# Side-chain swaps in an antibody against a Rhodococcus DUF2188 protein

The target, a DUF2188 domain-containing protein from Rhodococcus: MPAGDVETFHQDGSWHNRIEGSSDLLGTYPTREEAVAAGRDEARRRKVEHLVHNLDGTIGERNTYGHDPRDIPG

The starting antibody Fv: VH: QVQLVQSGAEVKKPGASVKVSCKASGYTLSRHAIHWVRQAPGQGLEWMGWINPAEGLTNYAQKVQGRVTMTADTSTSTAYMDLRSLRSDDTAVYYCARLDPQIRLDVWGQGTTVTVSS VL: DIVMTQTPLSLSVTPGQPASISCKSSQSVKNLFGTTKLYWYLQKPGQPPQLLIYEVSKRFSGVPDRFSGSGSGTDFTLKISRVEAEDVGIYYCMQSANNTATFGQGTKVEIK

Predicted starting complex, target first:
């Protein structure tokens, strides 16, 4: 099953968050800062990676939240 | 009720400029991009560009690049399209439209007729 | 730039009969995430355009089910299963895959 990472990206004048593999948007925001903040919160809740795309579509940031704790029991 | 209300018709001479306003109500202007689309008499729709009102980012169609400026004033909830160095082929109805991230241009203004004639 | 080509440019339909409009793009209209950004608008006489179909086949709220969209790759179709008098106007396909928008030339639908 895919991890369902959270992606923040820009399209046609707005910033958006989505779950990787989904066509539906989690949210739309007027600024990069707001979108990244909301995307980070969602990725943290879902314990997945957060990918932030540059305006040209390339990945500019990748942040990991809640990785598998098997290396640290408890 | 989400609404975009545009300024009234304009008659201009070649070489002049026109500034069309688009007042948003029923939502916060800064939360959605505004696209501008024009339609010459008897012709199809032609996209002109968009503005992100929160960040001031713009993207213009190549045909009008260098002659157009799109701005927004969030304090008055109004977007503007300023087209300079007008030519007779700029005669058109100019529409503003709000971007919805899923359904795209979901709300359109009523249109502003701009006539450029000698 | 992506060119959108509609056929026919004009269509005269007997009331109650079906109509079909083709839209062909010069290249893929998928965005970076694989979503096909293809839309259909209707412009009724004297009105601004209104959305009918988004993302190829999804009907916008309030659009009657006699309107349907289909297609894949670069070939897309809008169908009206039973044309009514209120359906007259100019139909446009639009793509928005790459932070720009491009409209087809329009198809004028009239009642005979």
């Amino acid at each position: 099953m895919p991890a369902g990472d959270v992606e923040t990206f820009h399209q046609d004048g707005s910033w958006h968050n989505r779950i990787e593999g989904s066509s539906d948007l989690l949210g739309t925001y007027p600024t990069r800062e707001e979108a990244v903040a909301a995307g980070r919160d969602e990725a943290r809740r879902r314990k997945v990676e957060h990918l932030v795309h540059n305006l040209d579509g390339t990945i500019g940031e990748r942040n990991t939240y809640g990785h598998d704790p098997r290396d640290i029991p408890g | 009720q989400v609404q975009l209300v545009q300024s009234g018709a304009e008659v201009k001479k070649p070489g002049a400029s026109v500034k069309v306003s688009c007042k948003a109500s029923g939502y916060t202007l800064s939360r959605h991009a505004i696209h501008w689309v024009r339609q010459a008499p008897g012709q199809g729709l032609e996209w002109m560009g968009w503005i992100n009102p929160a960040e001031g980012l713009t993207n213009y169609a190549q045909k009008v690049q260098g002659r157009v400026t799109m701005t927004a004033d969030t304090s008055t909830s109004t977007a503007y399209m300023d087209l300079r160095s007008l030519r007779s082929d700029d005669t058109a109805v100019y529409y503003c439209a709000r971007l919805d991230p899923q359904i795209r241009l979901d709300v359109w203004g009523q249109g502003t007729t701009v006539t450029v004639s000698s | 730039d992506i060119v959108m080509t509609q056929t026919p440019l004009s269509l005269s339909v007997t009331p109650g009969q079906p109509a079909s409009i083709s839209c062909k793009s010069s290249q893929s209209v998928k965005n970076l995430f694989g979503t096909t950004k293809l839309y259909w608008y209707l412009q009724k006489p004297g009105q601004p355009p209104q959305l009918l179909i988004y993302e190829v086949s999804k009907r916008f709220s309030g659009v009657p089910d006699r309107f349907s969209g289909s297609g894949s790759g670069t070939d897309f179709t809008l169908k009206i299963s039973r044309v009514e008098a209120e359906d007259v106007g100019i139909y446009y396909c639009m793509q928005s895959a790459n932070n720009t928008a491009t409209f087809g030339q329009g198809t004028k639908v009239e009642i005979k």

The site centres on the target's Gln11 and the loop residues Asp12 and Gly13. Antibody residues are always marked heavy or light, and unmarked residues are the target's. Numbering runs sequentially along each chain, not by an antibody scheme.

At the start, heavy His35, Trp50, Leu99 and Arg104 gather around the target's Asp12, together with light Asn99. On one flank, heavy CDR1 and CDR2 meet the stretch from Pro30 to Glu34. On the other, light Phe33 lies against Glu7, Phe9, Arg18 and His53.

All structures here are computed, and every verdict on binding is a prediction drawn from them, not a measurement. Each variant is made from, and compared with, the incumbent, the best design so far.

1. Is swapping heavy Arg31 to Lys, heavy Leu99 to Arg and light Asn99 to Asp favourable or unfavourable for predicted binding? Unfavourable. In the incumbent, heavy Arg31 forms a salt bridge with Glu34, heavy Leu99 rests against Asp12, and light Asn99 hydrogen-bonds to the Asp12 backbone. The variant cannot be placed reliably, so its contacts are unknown. New charges may be hard to accommodate around Asp12, but no swap can be singled out.

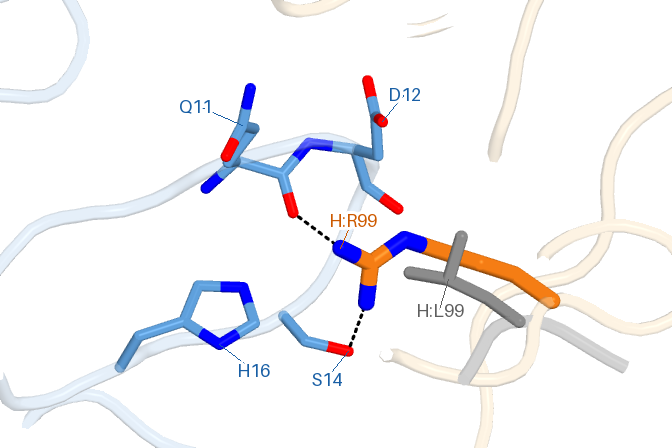
Heavy Leu99 to Arg, with the old side chain gray, the new one orange, and the target's Gln11, Asp12, Ser14 and His16 blue. Only one of the repeated predictions is pictured each time, with dashes for its possible hydrogen bonds; the text follows the consensus of the predictions, so the two can differ.

2. Is it true that heavy Glu55 to Asp would leave binding unaffected? No, binding is predicted to drop. The glutamate hydrogen-bonds to Trp15 and the Arg32 backbone while lying against Thr31. Aspartate keeps the charge but is one carbon shorter, so it may not reach these partners, although there is no dependable structure to confirm this.

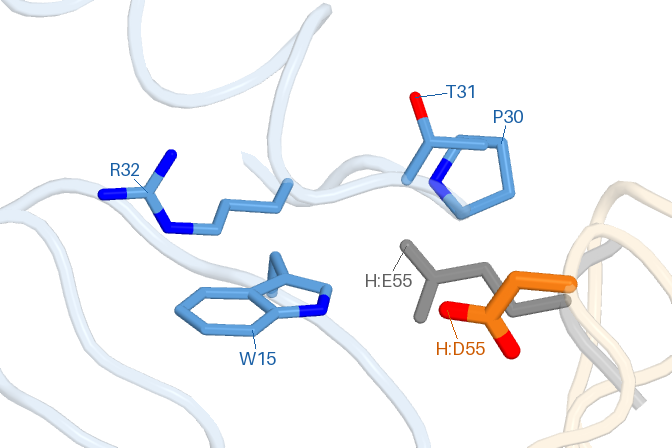
Heavy Glu55 to Asp, beside the target's Trp15, Pro30, Thr31 and Arg32.

3. Does the variant with heavy Asn52 to Ile and heavy Leu99 to Gln show enhanced predicted affinity over the incumbent? No, diminished. Heavy Asn52 hydrogen-bonds to the backbone at Gly13 and Pro30, which an isoleucine side chain cannot do. Glutamine meanwhile replaces a nonpolar neighbour of Asp12. Either swap could be costly, and the new arrangement is uncertain.

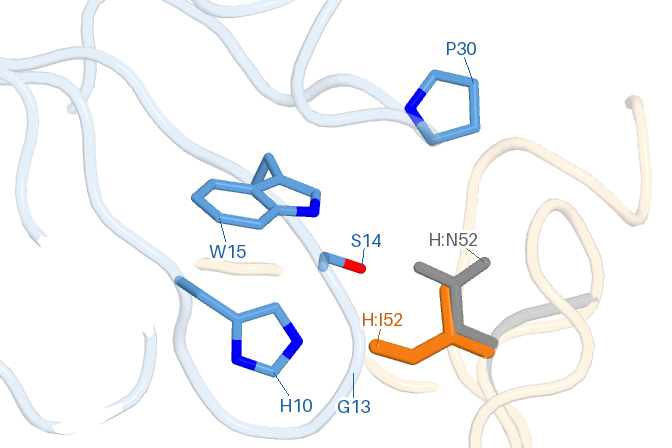
Heavy Asn52 to Ile, overlaid on the earlier design's pose, near the target's Gly13, Trp15 and Pro30.

4. Is light Asn31 to His expected to be favourable or unfavourable for binding? Neither; it looks neutral. Histidine preserves the hydrogen bond to Gln11 and adds packing against Phe9 and Gln11, while the light Phe33 backbone gains a bond to Arg18. The extra contacts bring no clear benefit, and the incumbent stays.

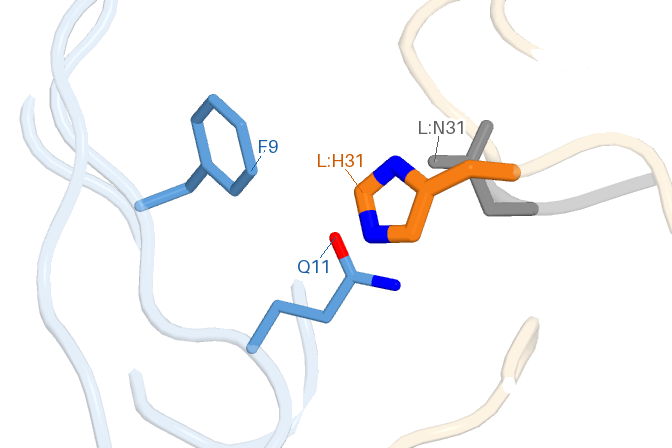
Light Asn31 to His, with the target's Phe9 and Gln11.

5. Would heavy Asn52 to Ser, heavy Ala54 to Phe and light Phe33 to Leu leave binding unaffected? No, modelled binding drops. With no trustworthy placement, the reasons are guesses. Serine may be too short for the asparagine's bonds to Gly13 and Pro30, and phenylalanine may crowd Pro30 where alanine fits. Leucine also lacks the flat ring that light Phe33 presents to Phe9, Arg18 and His53.

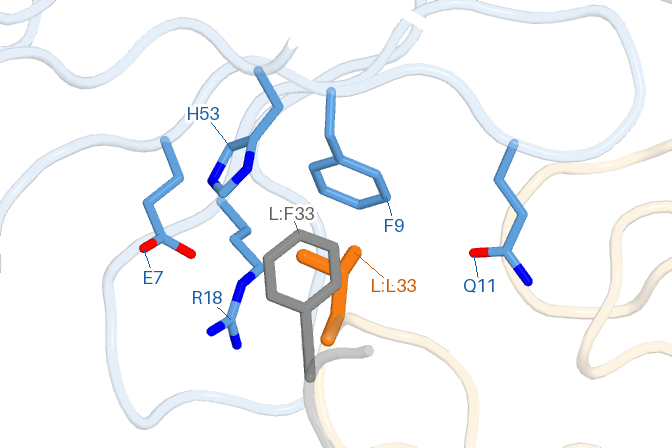
Light Phe33 to Leu, overlaid on the earlier design's pose, among the target's Glu7, Phe9, Arg18 and His53.

6. Do heavy Arg31 to Gly, heavy Asn52 to Pro and heavy Arg104 to Lys enhance computed affinity? No, they diminish it. Glycine cannot form the salt bridge to Glu34, proline lacks the amide that bonds to Gly13 and Pro30, and lysine reshapes the charged partner of Asp12. The modelled complex is too uncertain to show which matters.

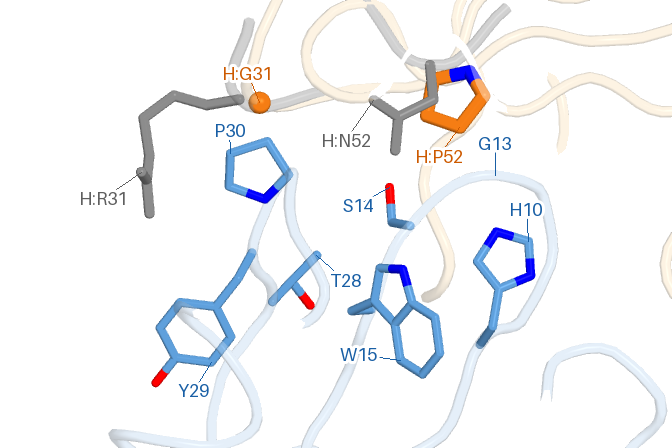
Heavy Asn52 to Pro and heavy Arg31 to Gly, near the target's Gly13, Trp15, Thr28 and Pro30.

7. Is light Ala97 to Leu favourable or unfavourable for predicted binding? Unfavourable. This CDR3 alanine only grazes Gln11, and the variant has no reliable bound structure, so contacts do not explain the loss. The larger side chain may disturb the antibody's own loop packing.

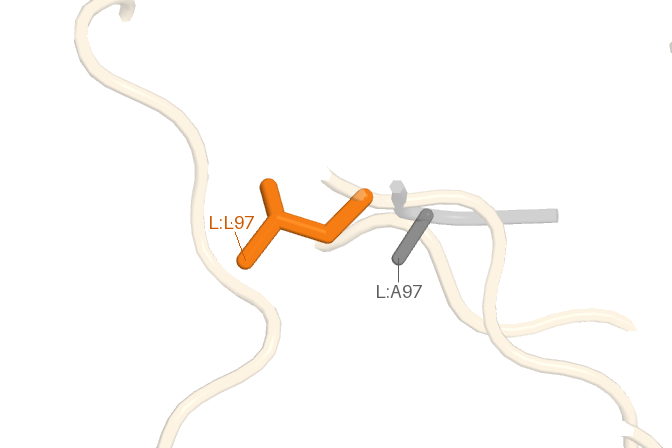
Light Ala97 to Leu, with no target residue close enough to be drawn.

8. Is it true that light Leu32 to Ile, light Lys37 to Arg and light Ser96 to His would leave binding unaffected? No, predicted binding rises greatly, and this variant becomes the incumbent. Light Ile32 keeps the Gly57 contact and also reaches His53. Light His96 packs against and hydrogen-bonds to Asp12, and its backbone bonds to Gln11, where the serine only brushed both. Light Arg37, like the lysine, hardly meets Gln11.

Heavy CDR3 changes too: heavy Ile103 settles against Gln11 and Asp12, the heavy Pro101 backbone bonds to Thr28, and heavy Arg104 loses its packing and salt bridge with Asp12. The gain may reflect this wider refitting, and no single swap can claim it.

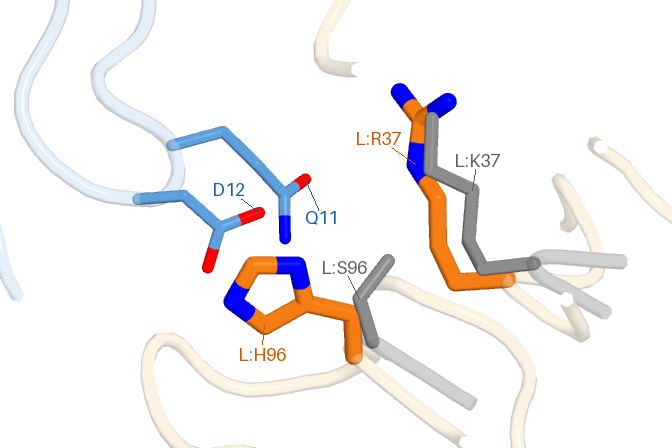
Light Ser96 to His and light Lys37 to Arg, with the target's Gln11 and Asp12.

9. Does the variant with heavy Ala33 to Ser and heavy Leu99 to Pro show enhanced predicted affinity? No, greatly diminished. Serine retains the Gly13 contact and adds a bond to the Asp12 backbone, but proline gives up the leucine's hold on Asp12. Heavy Pro101 loses its Thr28 bond and heavy Ile103 leaves Gln11 and Asp12, suggesting that the new proline distorts heavy CDR3.

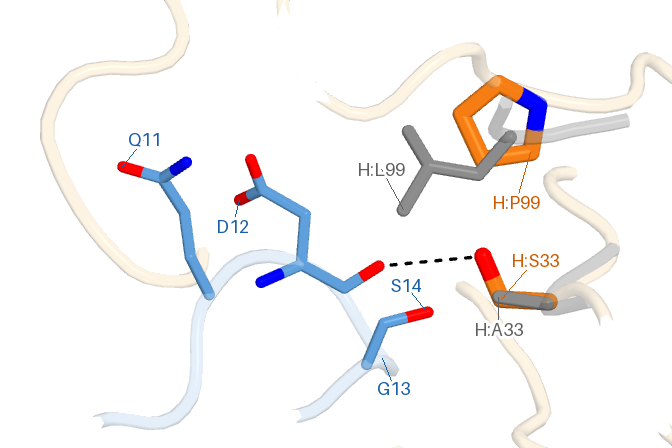
Heavy Ala33 to Ser and heavy Leu99 to Pro, beside the target's Gln11 through Ser14.

10. Are heavy Leu99 to Ile and light Phe33 to Asn together favourable or unfavourable for modelled binding? Strongly unfavourable. No convincing complex emerges. A small amide is probably a poor substitute for a ring spanning Glu7, Phe9, Arg18 and His53, though isoleucine's different branching beside Asp12 may also contribute.

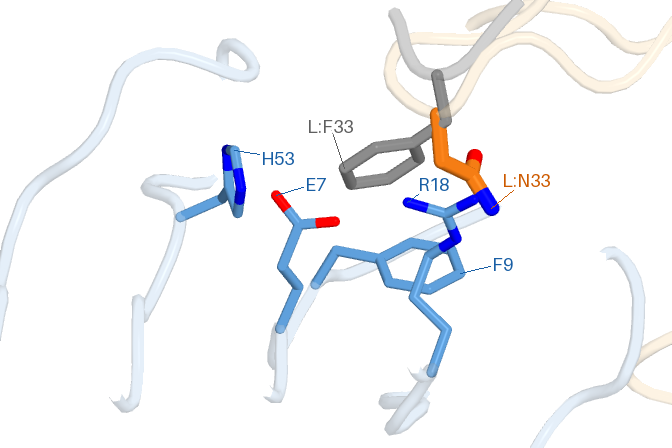
Light Phe33 to Asn, overlaid on the earlier design's pose, among the target's Glu7, Phe9, Arg18 and His53.

11. Would heavy Pro101 to Asn and light Ala97 to Pro leave binding unaffected? No, binding is predicted to rise, and both swaps join the incumbent. The contacts do not show why. Before and after, heavy position 101 lies against Thr28 and bonds to it through its backbone, while the backbone of light position 97 bonds to Gln11. Removing one proline and adding another may let the CDR3 loops adopt their bound shapes more easily.

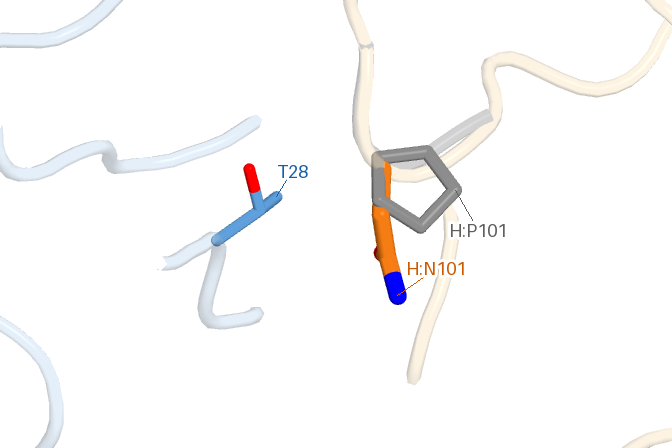
Heavy Pro101 to Asn, next to the target's Thr28.

12. Do heavy Arg31 to Lys, heavy Leu99 to Gln and heavy Ile103 to Val enhance computed affinity? No, it falls steeply. Lysine loses the Glu34 salt bridge and only skims Pro30. Valine touches just Asp12, whereas isoleucine also covers Gln11, His16 and Leu25. The glutamine and light Asn99 gain hydrogen bonds with Asp12, but heavy His35 loses its grip there. The new polar contacts apparently cannot repay these losses.

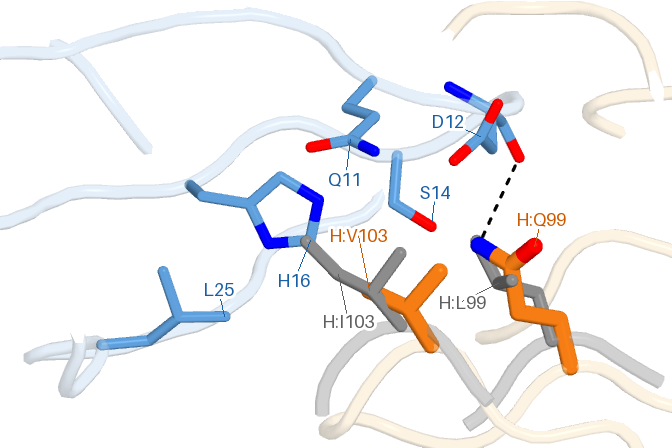
Heavy Ile103 to Val and heavy Leu99 to Gln, with the target's Gln11, Asp12, His16 and Leu25.

13. Is swapping heavy Asn52 to Met and light Asn31 to Met favourable or unfavourable for predicted binding? Unfavourable. Heavy Met52 lies against His10 and Gly13 without the asparagine's bonds to the target backbone, and light Met31 trades the Gln11 bond for no lasting contact. Neighbouring contacts shift both ways, with light Ile32 leaving Gly57 and heavy Leu99 reaching Gly13, among others. Nonpolar bulk seems a poor exchange for these hydrogen bonds.

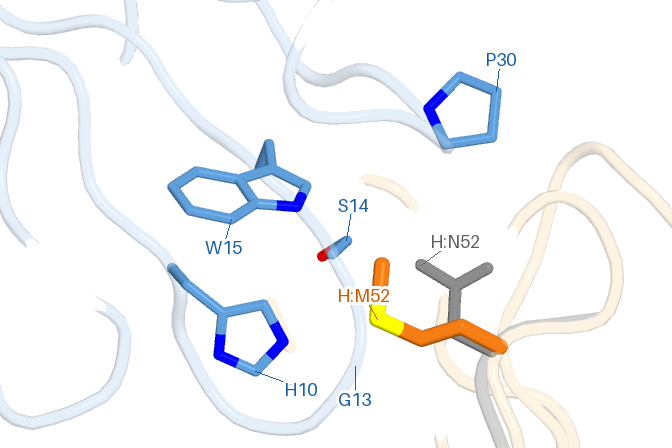
Heavy Asn52 to Met, near the target's His10, Gly13 and Pro30.

14. Is it true that heavy Ile103 to Trp, light Ile32 to Leu and light His96 to Arg would leave binding unaffected? No, binding is expected to drop. Tryptophan adds contact with Phe9 and bonds to His16 and the Gln11 backbone, while light Arg96 and light Arg37 form salt bridges with Asp12. Against this, light Leu32 misses His53, light position 96 loses its Gln11 bond, and heavy His35 no longer packs against Asp12. The contacts alone do not explain the drop; crowding or burial of charge might.

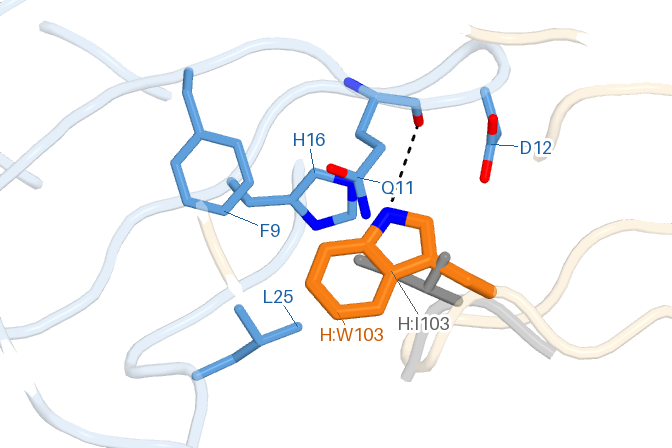
Heavy Ile103 to Trp, among the target's Phe9, Gln11, Asp12, His16 and Leu25.

15. Does the heavy Asn101 to Ile variant show enhanced predicted affinity over the incumbent? No, diminished. The backbone bond and packing at Thr28 both persist, so the cause is not visible in the contacts. Asparagine tolerates backbone angles that isoleucine and proline disfavour, which may suit this loop.

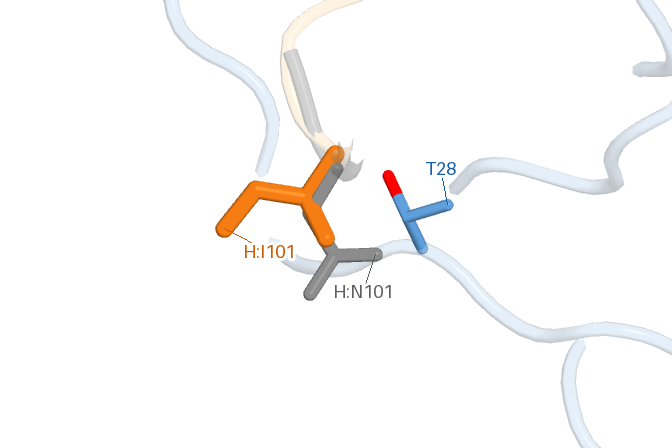
Heavy Asn101 to Ile, next to the target's Thr28.

16. Is heavy His35 to Tyr favourable or unfavourable for modelled binding? Strongly unfavourable. Like histidine, tyrosine touches Asp12 and bonds to its backbone, and light Asn99 gains a bond to Asp12. However, heavy Ile103 loses its packing against Gln11, and light His96 loses its bond to that residue. The longer side chain probably wedges the target's loop away from these partners.

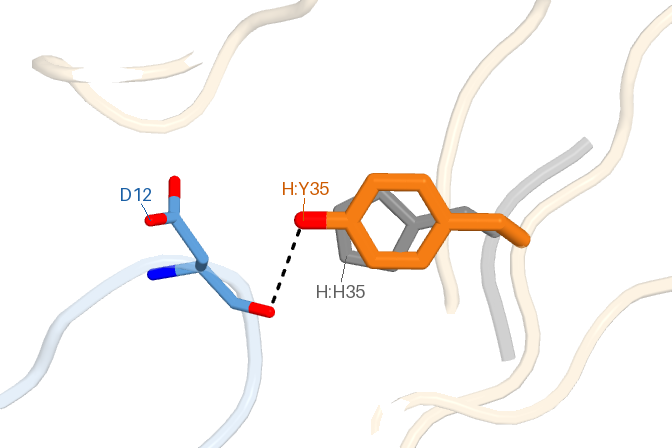
Heavy His35 to Tyr, beside the target's Asp12.

17. Would light His96 to Ser leave binding unaffected? No, predicted binding rises, and this variant becomes the incumbent. Serine sheds the packing against Asp12 but keeps the hydrogen bonds to Gln11 and Asp12, perhaps with less crowding. This restores the starting residue, which originally made little contact, so its role seems to depend on its surroundings. It also cautions against crediting histidine for the gain in variant 8.

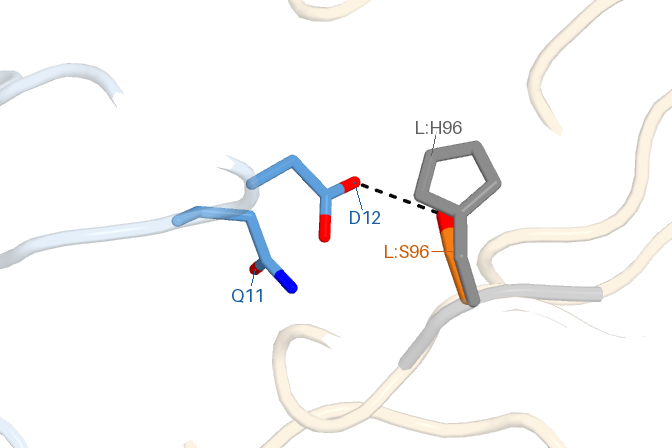
Light His96 to Ser, with the target's Gln11 and Asp12.

18. Does heavy Asn52 to His enhance predicted affinity? No, it is greatly diminished. Histidine keeps the bonds to the backbone of Gly13 and Pro30 and presses against both residues, but heavy Arg31 loses its salt bridge to Glu34. The ring may be too large for this gap and displace the neighbouring stretch of the target.

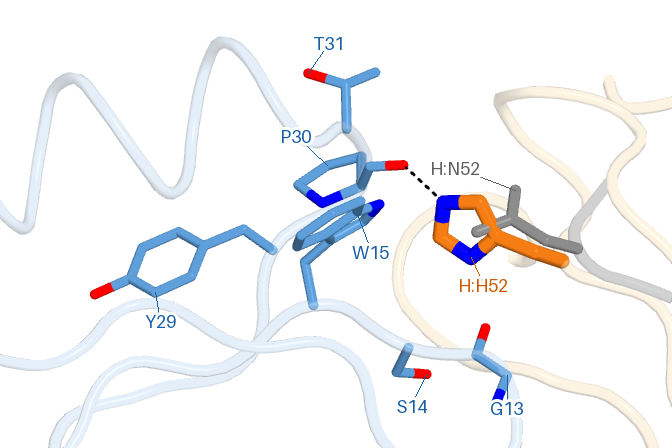
Heavy Asn52 to His, near the target's Gly13, Trp15, Pro30 and Thr31.

The best design overall is variant 17: VH: QVQLVQSGAEVKKPGASVKVSCKASGYTLSRHAIHWVRQAPGQGLEWMGWINPAEGLTNYAQKVQGRVTMTADTSTSTAYMDLRSLRSDDTAVYYCARLDNQIRLDVWGQGTTVTVSS VL: DIVMTQTPLSLSVTPGQPASISCKSSQSVKNIFGTTRLYWYLQKPGQPPQLLIYEVSKRFSGVPDRFSGSGSGTDFTLKISRVEAEDVGIYYCMQSPNNTATFGQGTKVEIK

It differs from the start by heavy Pro101 to Asn, light Leu32 to Ile, light Lys37 to Arg and light Ala97 to Pro. Its predicted binding is far better, and its interface is modelled with confidence.

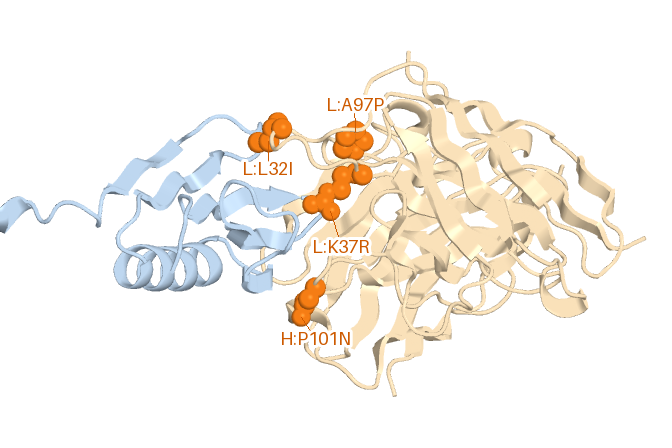
The whole final complex, with the target pale blue, the antibody pale orange and side chains that differ from the start as orange spheres.

The predictions favour a binder that encloses the target's Gln11, Asp12 and Gly13 with well-fitted hydrogen bonds and packing. Heavy His35, light Asn31, light Ser96, light Asn99 and the light Pro97 backbone supply the bonds, while heavy Ala33, heavy Trp50, heavy Leu99 and heavy Ile103 supply much of the packing. A salt bridge to Asp12 appears unnecessary, and light position 31 also accepts histidine.

On the flanks, they favour a compact amide at heavy 52, the reach of glutamate at heavy 55, arginine at heavy 31 facing Glu34, and asparagine at heavy 101 beside Thr28. Isoleucine at light 32 and an aromatic ring at light 33 cover the patch around His53. The preferences at heavy 31, 99 and 103 and light 32 and 33 are less certain, because they rest on combined swaps.

The predictions argue against shortening heavy Glu55, placing isoleucine at heavy 101 or leucine at light 97, and adding bulk at heavy 35, heavy 52 or light 96. Around this target's loop, a larger side chain can keep or add contacts and still lower predicted binding.